The target is the iron-containing alcohol dehydrogenase of Moraxella atlantae.

Target sequence, possibly a single domain: MSVIKSITSPMKFLIQANLLSQLGEYLKPYGKAGLLVCDPFILQKVQQDTEATFKEHNIQAVFSKFSGETTDDEINRLRAIMDDNNAEFVVGLGGGKTLDTAKAVAYYQKVPVIIIRCRKTTDFRRWI

Starting nanobody binder, numbered sequentially along the chain: QVQLVESGGGLVQAGGSLRLSCAASERTDRLQQMGWFRQAPGKEREFVAAITLFTGRTDYADSVKGRFTISRDNNKNTISLQMNSLKPEDTAVYYCAASHAILVHYDEEYFKHWGQGTQVTVSS

The two are predicted to dock like this:
Amino acid sequence: MSVIKSITSPMKFLIQANLLSQLGEYLKPYGKAGLLVCDPFILQKVQQDTEATFKEHNIQAVFSKFSGETTDDEINRLRAIMDDNNAEFVVGLGGGKTLDTAKAVAYYQKVPVIIIRCRKTTDFRRWI
Amino acid sequence: QVQLVESGGGLVQAGGSLRLSCAASERTDRLQQMGWFRQAPGKEREFVAAITLFTGRTDYADSVKGRFTISRDNNKNTISLQMNSLKPEDTAVYYCAASHAILVHYDEEYFKHWGQGTQVTVSS
């Protein structure tokens, strides 16, 4: 038996750089492995800033660059990554299309989804 | 469906250099990370180096840092491993590996695509 969870409301994030360094502690209750679906523009920063916290909390985070469109092919590609890595939750990091894709993947995989919305600012993507 | 083909292995004297290459087949834009593992006789396969294809970020096993350099050639769907200052303990079969995800822990079980391996022998 599996329980489908979606966690979006208390997690209205304006993501600041310091919050990424704490993701391992926050995500720990959701499992030991998870899929992070990242907007391409923020992927390098997310990978860099979260590595230490995921290692500290022994979380096998697997990251995937979002392709840019919420298609059946993209959703199925991400579901295969989850299956291959025994992921127990999904995190969407980015704009609306990225978050919609993360929600869809989590729905089909019957796992929790964590939504981290990113707001664009001037020269850099700011986590406001 | 992804095929990985290594080349560049061989026999070299200690202190020498070799450059390994790994060519990936079609649909490499769905691969997110590639790397090298090695297996010495009687030992388990161990991580050597990885590169995140989109960003170019690299990571290395402690035993090879400063001596080995992983790189990518986006025009040829190829990654390379430049191995300098080779030691007899670098003797192993070197395997190219690829993942559809970007990993934090480089355990071999998370790499779903593997080459057949290329022998590197470092003589004293």

All structures and effects described here come from computation, and none has been measured at the bench.

## Variant 1: Q32E

In the binder's CDR1, Q32 rests against target S64 and hydrogen-bonds to the backbone of target K65. Does the Q32E variant gain or lose affinity for the target?

Prediction: It gains affinity. E32 keeps both contacts and adds a hydrogen bond to target S64 and a salt bridge with target R77. A negative charge probably suits this positively charged patch. The variant becomes the incumbent, the best design so far, on which new substitutions are made.

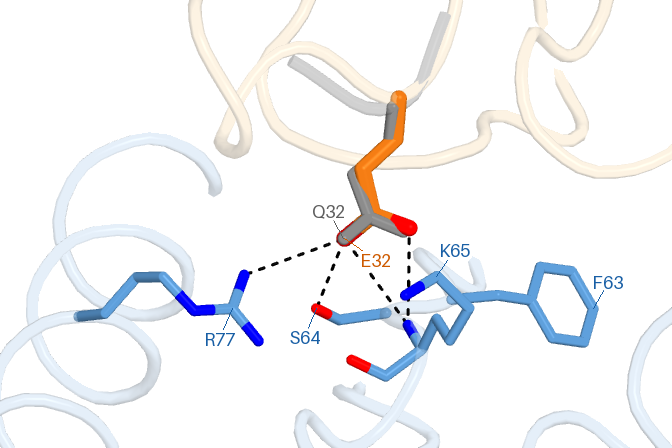
Q32E beside target S64, K65 and R77, with the old side chain gray, the new one orange and target residues blue. Only one of the repeated predictions is pictured each time, with dashes for its possible hydrogen bonds; the discussion ignores those that don't recur across predictions.

## Variant 2: R57N and H105Y

R57 in CDR2 lies against target Q47 and forms a salt bridge with E51. H105 in CDR3 touches target K55 and Q60 and hydrogen-bonds with I59 and Q60. True or false: the R57N/H105Y variant binds less tightly than the incumbent.

Prediction: True, it binds less tightly. N57 hydrogen-bonds to target Q44 and Q47 but gives up the salt bridge, while Y105 keeps the packing without the hydrogen bonds. The missing charge pair or the bulkier ring could be responsible, and neither substitution is kept.

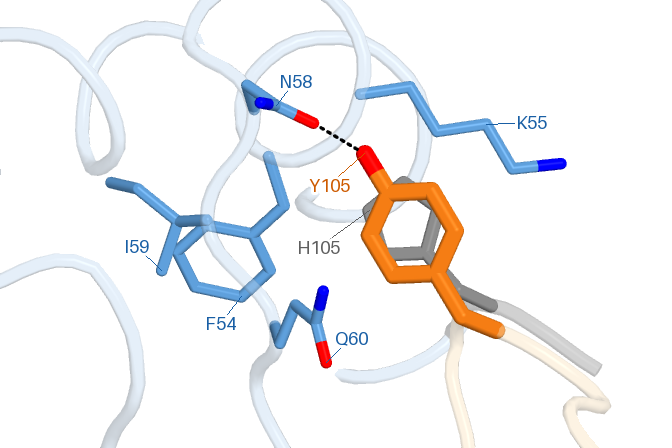
H105Y with target K55, N58, I59 and Q60.

## Variant 3: I102L

I102 in CDR3 nestles against target L43, Q47 and F63, and its backbone hydrogen-bonds to that of F63. With I102L, is binding tightened or loosened?

Prediction: Greatly loosened, by the look of it. L102 retains the L43 and F63 contacts but loses Q47, and binder E32 loses its hydrogen bonds and salt bridge. Since the two side chains are similarly hydrophobic, the site probably depends on isoleucine's shape, which branches closer to the backbone.

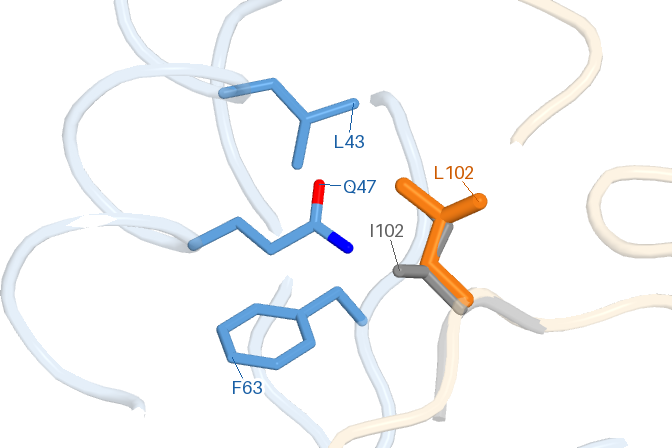
I102L with target L43, Q47 and F63.

## Variant 4: F54K and R57Y

The binder's F54, in CDR2, leans on target P40 and K65, while its R57 meets target Q47 and E51. Suppose F54K and R57Y are introduced together. What happens to binding?

Prediction: Binding decreases sharply, and no reliable bound arrangement emerges. Placing a positive charge near target K65 and removing the salt bridge to E51 could both hurt, but their effects cannot be separated.

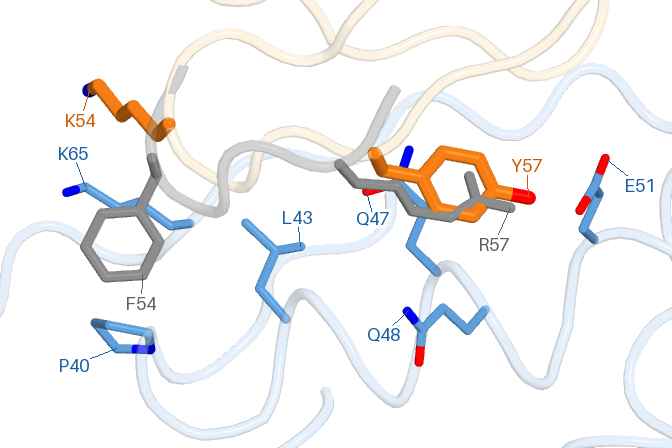
F54K and R57Y with target P40, Q47, E51 and K65.

## Variant 5: F54Y

F54Y adds a hydroxyl to the binder ring that sits against target P40 and K65. Does this variant gain or lose affinity?

Prediction: Neither; affinity is about unchanged. Y54 touches the same two residues, suggesting that the ring supplies the contact and the hydroxyl adds little. The incumbent keeps phenylalanine.

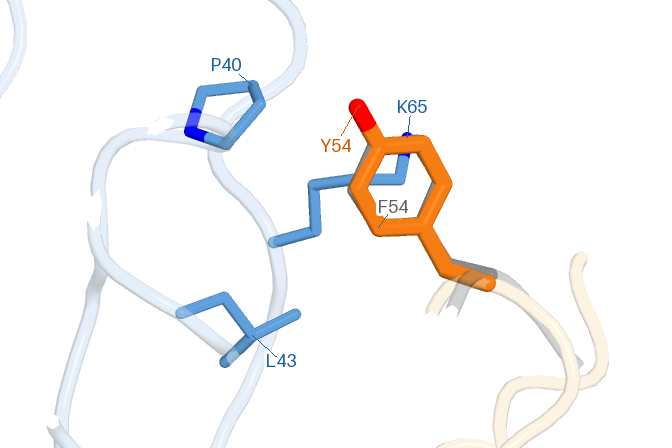
F54Y with target P40, L43 and K65.

## Variant 6: R57Q and I102P

Binder R57 pairs with target E51, and binder I102 meets target F63 through both side chain and backbone. True or false: the R57Q/I102P variant binds less tightly than the incumbent.

Prediction: True, it binds far less tightly, and its position on the target is uncertain. Proline lacks a backbone NH and may disrupt the pairing with F63, while glutamine cannot form a salt bridge. Either could contribute.

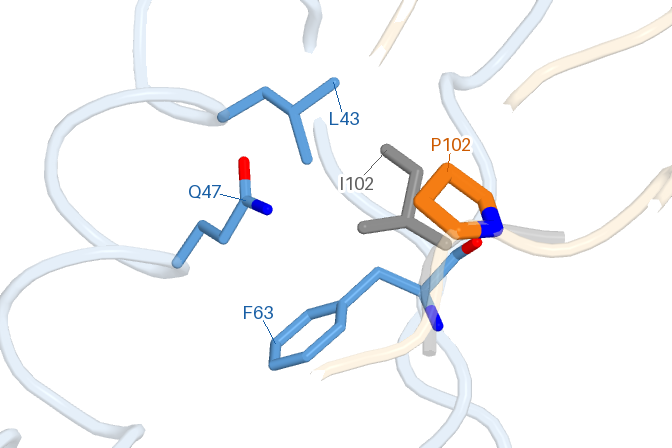
I102P laid onto the earlier design's pose, with target L43, Q47 and F63.

## Variant 7: T55I and I102L

T55 in CDR2 touches target Q44, close to where binder I102 meets target L43, Q47 and F63. With T55I and I102L, is binding tightened or loosened?

Prediction: Much loosened, it appears, with no dependable model of the complex. I102L is already very costly alone, so this says little about T55I except that it fails to compensate.

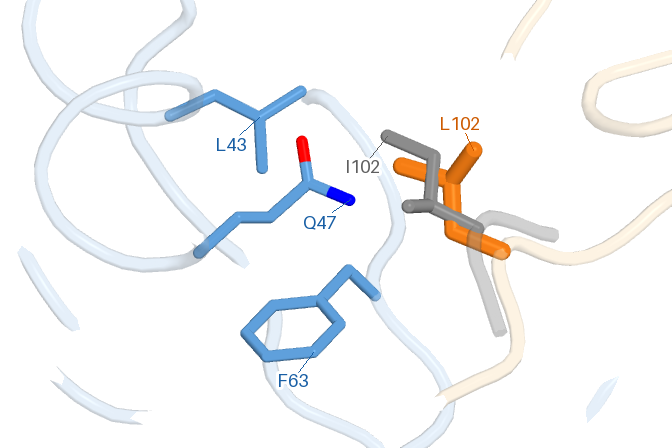
The I102L substitution beside target L43, Q47 and F63.

## Variant 8: R57G and I102L

Binder R57 and I102 both touch target Q47, and they also contact target E51 and F63, respectively. If R57G and I102L are introduced, what happens to binding?

Prediction: Binding decreases steeply, and the binder cannot be placed with confidence. Glycine removes the side chain that reaches E51, although I102L alone could account for a large loss.

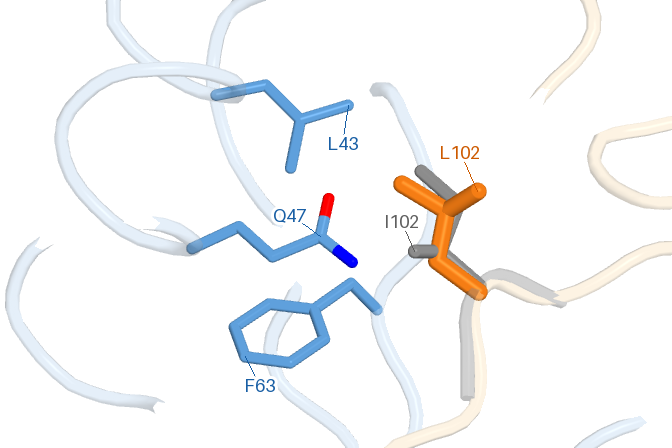
Target L43, Q47 and F63 around the binder's I102L substitution.

## Variant 9: R30D and H105Y

R30 in CDR1 lies against target R77, and binder H105 contacts target K55, I59 and Q60. Does the R30D/H105Y variant gain or lose affinity?

Prediction: It loses a great deal of affinity. D30 only grazes R77, and Y105 again lacks histidine's hydrogen bonds. Opposite charges need a suitable geometry to pair, and aspartate may be too short here. Neither substitution is tested alone, so the cause remains open.

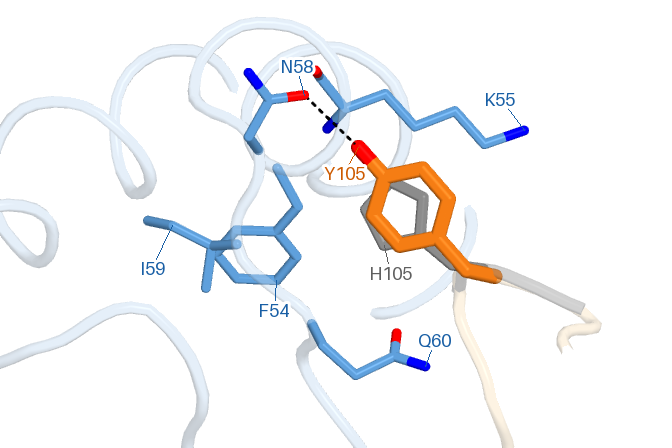
H105Y beside target K55, N58, I59 and Q60.

## Variant 10: T52W

T52, a small CDR2 residue, hydrogen-bonds to target Q47. True or false: the T52W variant binds less tightly than the incumbent.

Prediction: True, and by a wide margin. There is no trustworthy structure to inspect, but tryptophan is plausibly too large for the space beside Q47.

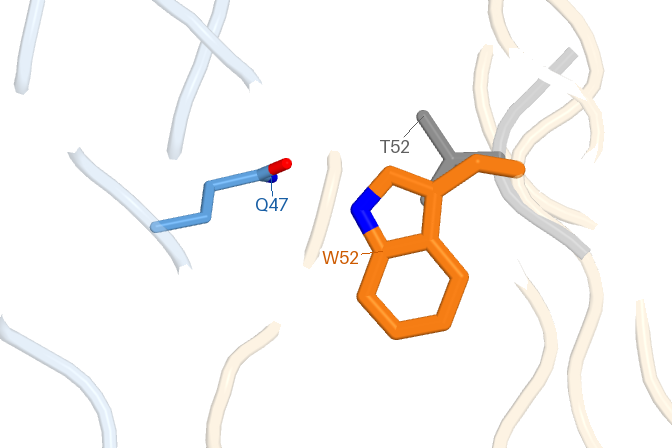
T52W with target Q47.

## Variant 11: H105K

Binder H105 rests on target K55 and Q60 and makes hydrogen bonds with I59 and Q60. With H105K, is binding tightened or loosened?

Prediction: Seemingly neither. K105 merely brushes Q60, which suggests that histidine's contacts bring little net benefit. The incumbent still carries only Q32E.

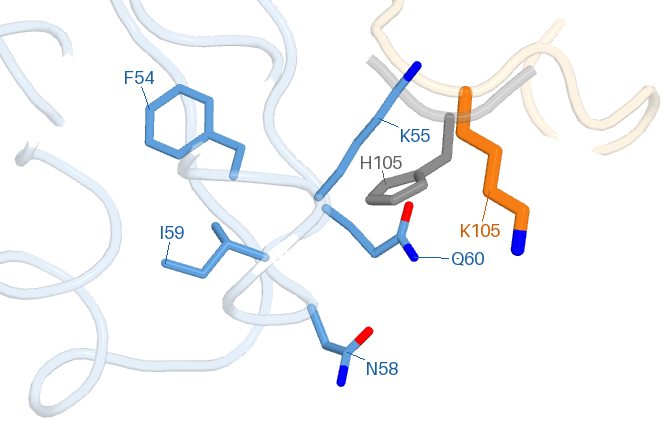
H105K with target K55, N58, I59 and Q60.

## Variant 12: R30W and A101V

Binder R30 contacts target R77, while A101 in CDR3 just skims target V62, F63 and I81. Suppose R30W and A101V go in together. What happens to binding?

Prediction: Binding decreases greatly. V101 settles against V62 and I81, but W30 finds no lasting partner. Binder E32 loses its hydrogen bonds and switches its salt bridge from target R77 to K65. Disturbance around CDR1, from either substitution, may outweigh the added packing.

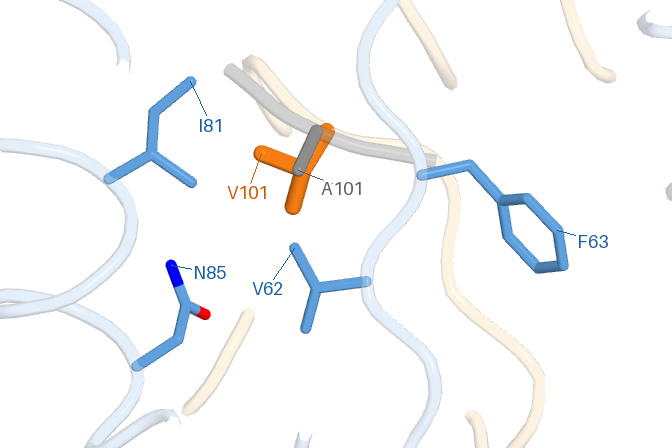
A101V with target V62, F63, I81 and N85.

## Variant 13: H105L and Y110N

In CDR3, H105 contacts target K55, I59 and Q60, and the binder's Y110 also leans on Q60. Does the H105L/Y110N variant gain or lose affinity?

Prediction: It gains affinity. L105 fits against target K55, N58, I59 and Q60, keeping the backbone hydrogen bond to Q60. N110 still touches Q60 and hydrogen-bonds to both it and target N85. Elsewhere, binder F54 reaches target L43 and binder L103 reaches Q60, while binder I102 leaves target Q47.

Leucine may fit the nonpolar parts of this surface, and asparagine's amide may complement the two target amides, but the credit cannot be divided. Both substitutions join Q32E in the new incumbent.

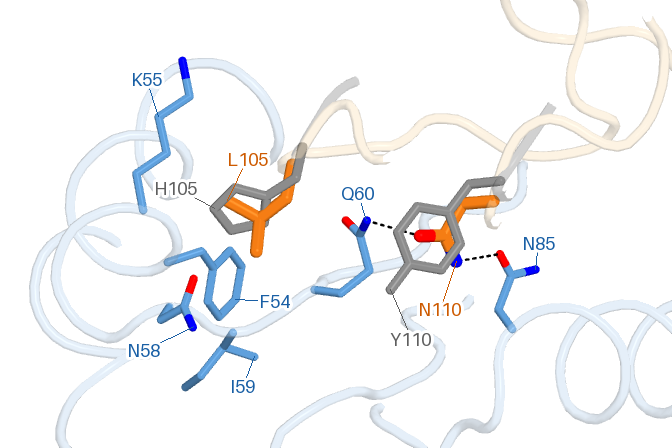
H105L and Y110N with target K55, N58, I59, Q60 and N85.

## Variant 14: Q33L

Q33 in CDR1 makes no consistent contact with the target. True or false: the Q33L variant binds less tightly than the incumbent.

Prediction: False; binding is roughly equal. L33 also stays off the target, which probably explains the tolerance. Hydrogen bonds from binder E32 to target S64 and binder T52 to target Q47 disappear, as does binder R57's contact with target Q48, at no evident cost. Q33L is not kept.

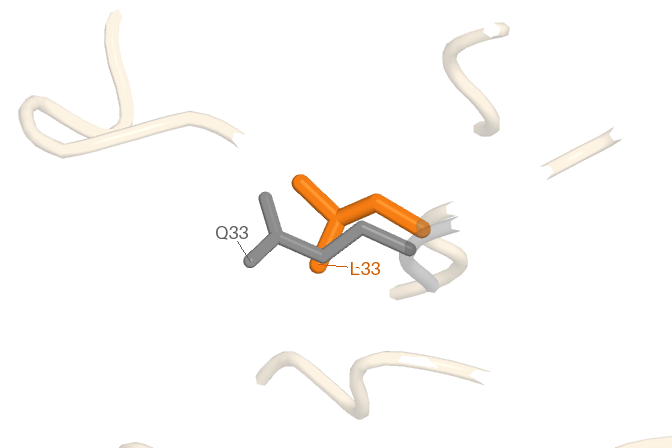
Q33L, with no target residue near enough to draw.

## Variant 15: D107E and N110D

In CDR3, D107 lightly touches target Q60, while binder N110 hydrogen-bonds to target Q60 and N85. With D107E and N110D, is binding tightened or loosened?

Prediction: Greatly loosened, by the look of it. The binder docks differently, with E107 forming a salt bridge to target R119 and D110 one to target R117. These bridges belong to another arrangement and do not reinforce the original one. Losing asparagine's hydrogen-bond donor may be a cause, though D107E could also contribute.

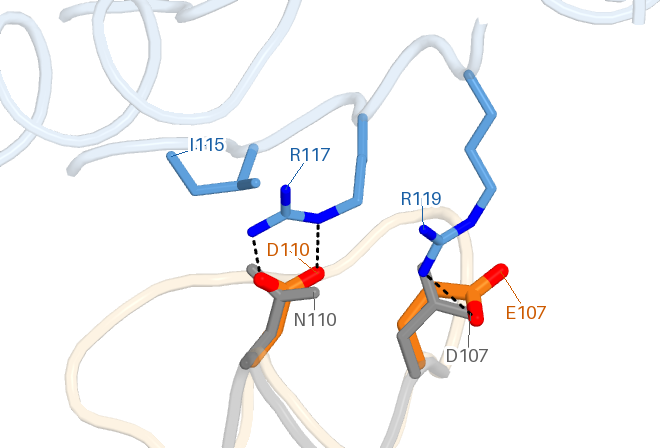
D107E and N110D with target I115, R117 and R119, the old binder laid onto the new pose.

## Variant 16: A101S and K112Y

In CDR3, A101 sits against target V62, and binder K112 touches target D84 and hydrogen-bonds to its backbone. If A101S and K112Y are introduced, what happens to binding?

Prediction: Binding decreases sharply, leaving no convincing bound structure. A hydroxyl beside nonpolar V62 may be unfavorable, as may the loss of lysine beside acidic D84. The pair does not reveal which matters more.

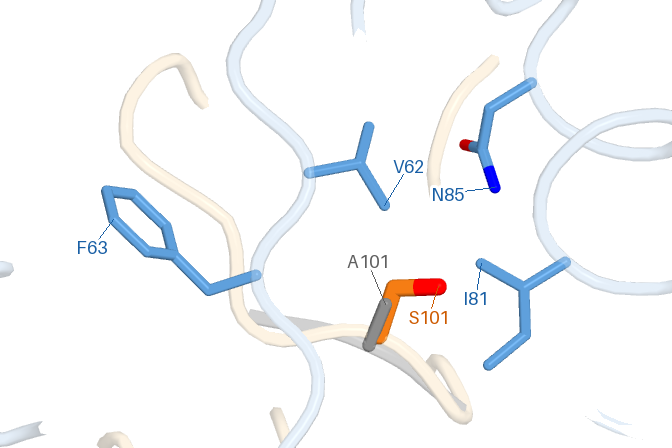
A101S laid onto the earlier design's pose, with target V62, F63, I81 and N85.

## Variant 17: T52I and D59N

In CDR2, T52 hydrogen-bonds to target Q47, and binder D59 forms a salt bridge with target K55 while lying near the like-charged E51. Does the T52I/D59N variant gain or lose affinity?

Prediction: Neither; affinity is essentially unchanged. I52 rests against Q47, and N59 hardly reaches E51 or K55. Binder R30 and R57 gain hydrogen bonds to the target's K65 backbone and Q47, respectively, while binder E32 loses its bond to target S64. Removing an attraction and a repulsion together may roughly cancel out. The incumbent stands.

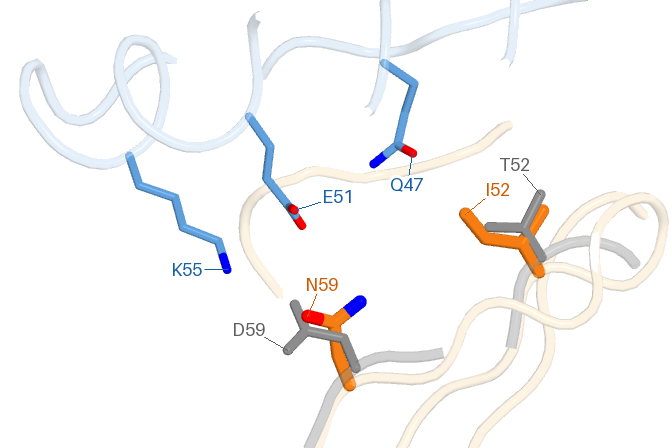
T52I and D59N with target Q47, E51 and K55.

## What this target wants

The best design carries Q32E, H105L and Y110N. It is predicted to bind far better than the starting nanobody, through a confidently modelled interface.

Final sequence: QVQLVESGGGLVQAGGSLRLSCAASERTDRLEQMGWFRQAPGKEREFVAAITLFTGRTDYADSVKGRFTISRDNNKNTISLQMNSLKPEDTAVYYCAASHAILVLYDEENFKHWGQGTQVTVSS

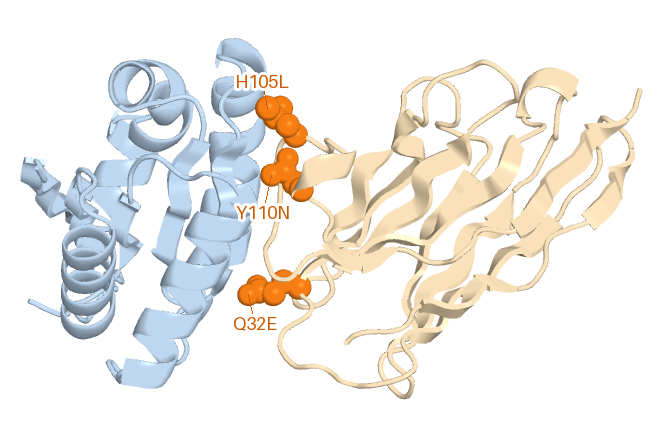
The final complex, with the target pale blue, the binder pale orange and the Q32E, H105L and Y110N side chains as orange spheres.

The predictions favor a hydrophobic CDR3 stretch, A101 to L105, lying along the target strand from Q60 to F63. Binder I102 and V104 pair their backbones with target F63 and A61, and isoleucine is strongly preferred over leucine at 102. Leucine at 105 and asparagine at 110 are favored as a pair around target Q60.

In CDR1, the predictions favor glutamate at 32, although the final model shows only its hydrogen bond to target S64 and has binder R30 forming a salt bridge with target E74. In CDR2, either phenylalanine or tyrosine suits position 54. Keeping binder R30, R57 and K112 looks prudent, though each is replaced only alongside another substitution.

The predictions argue against great bulk at binder position 52 and, less directly, against proline at 102, tyrosine at 105 and aspartate at 110. They also disfavor new contacts that come at the price of unsettling the rest of the interface.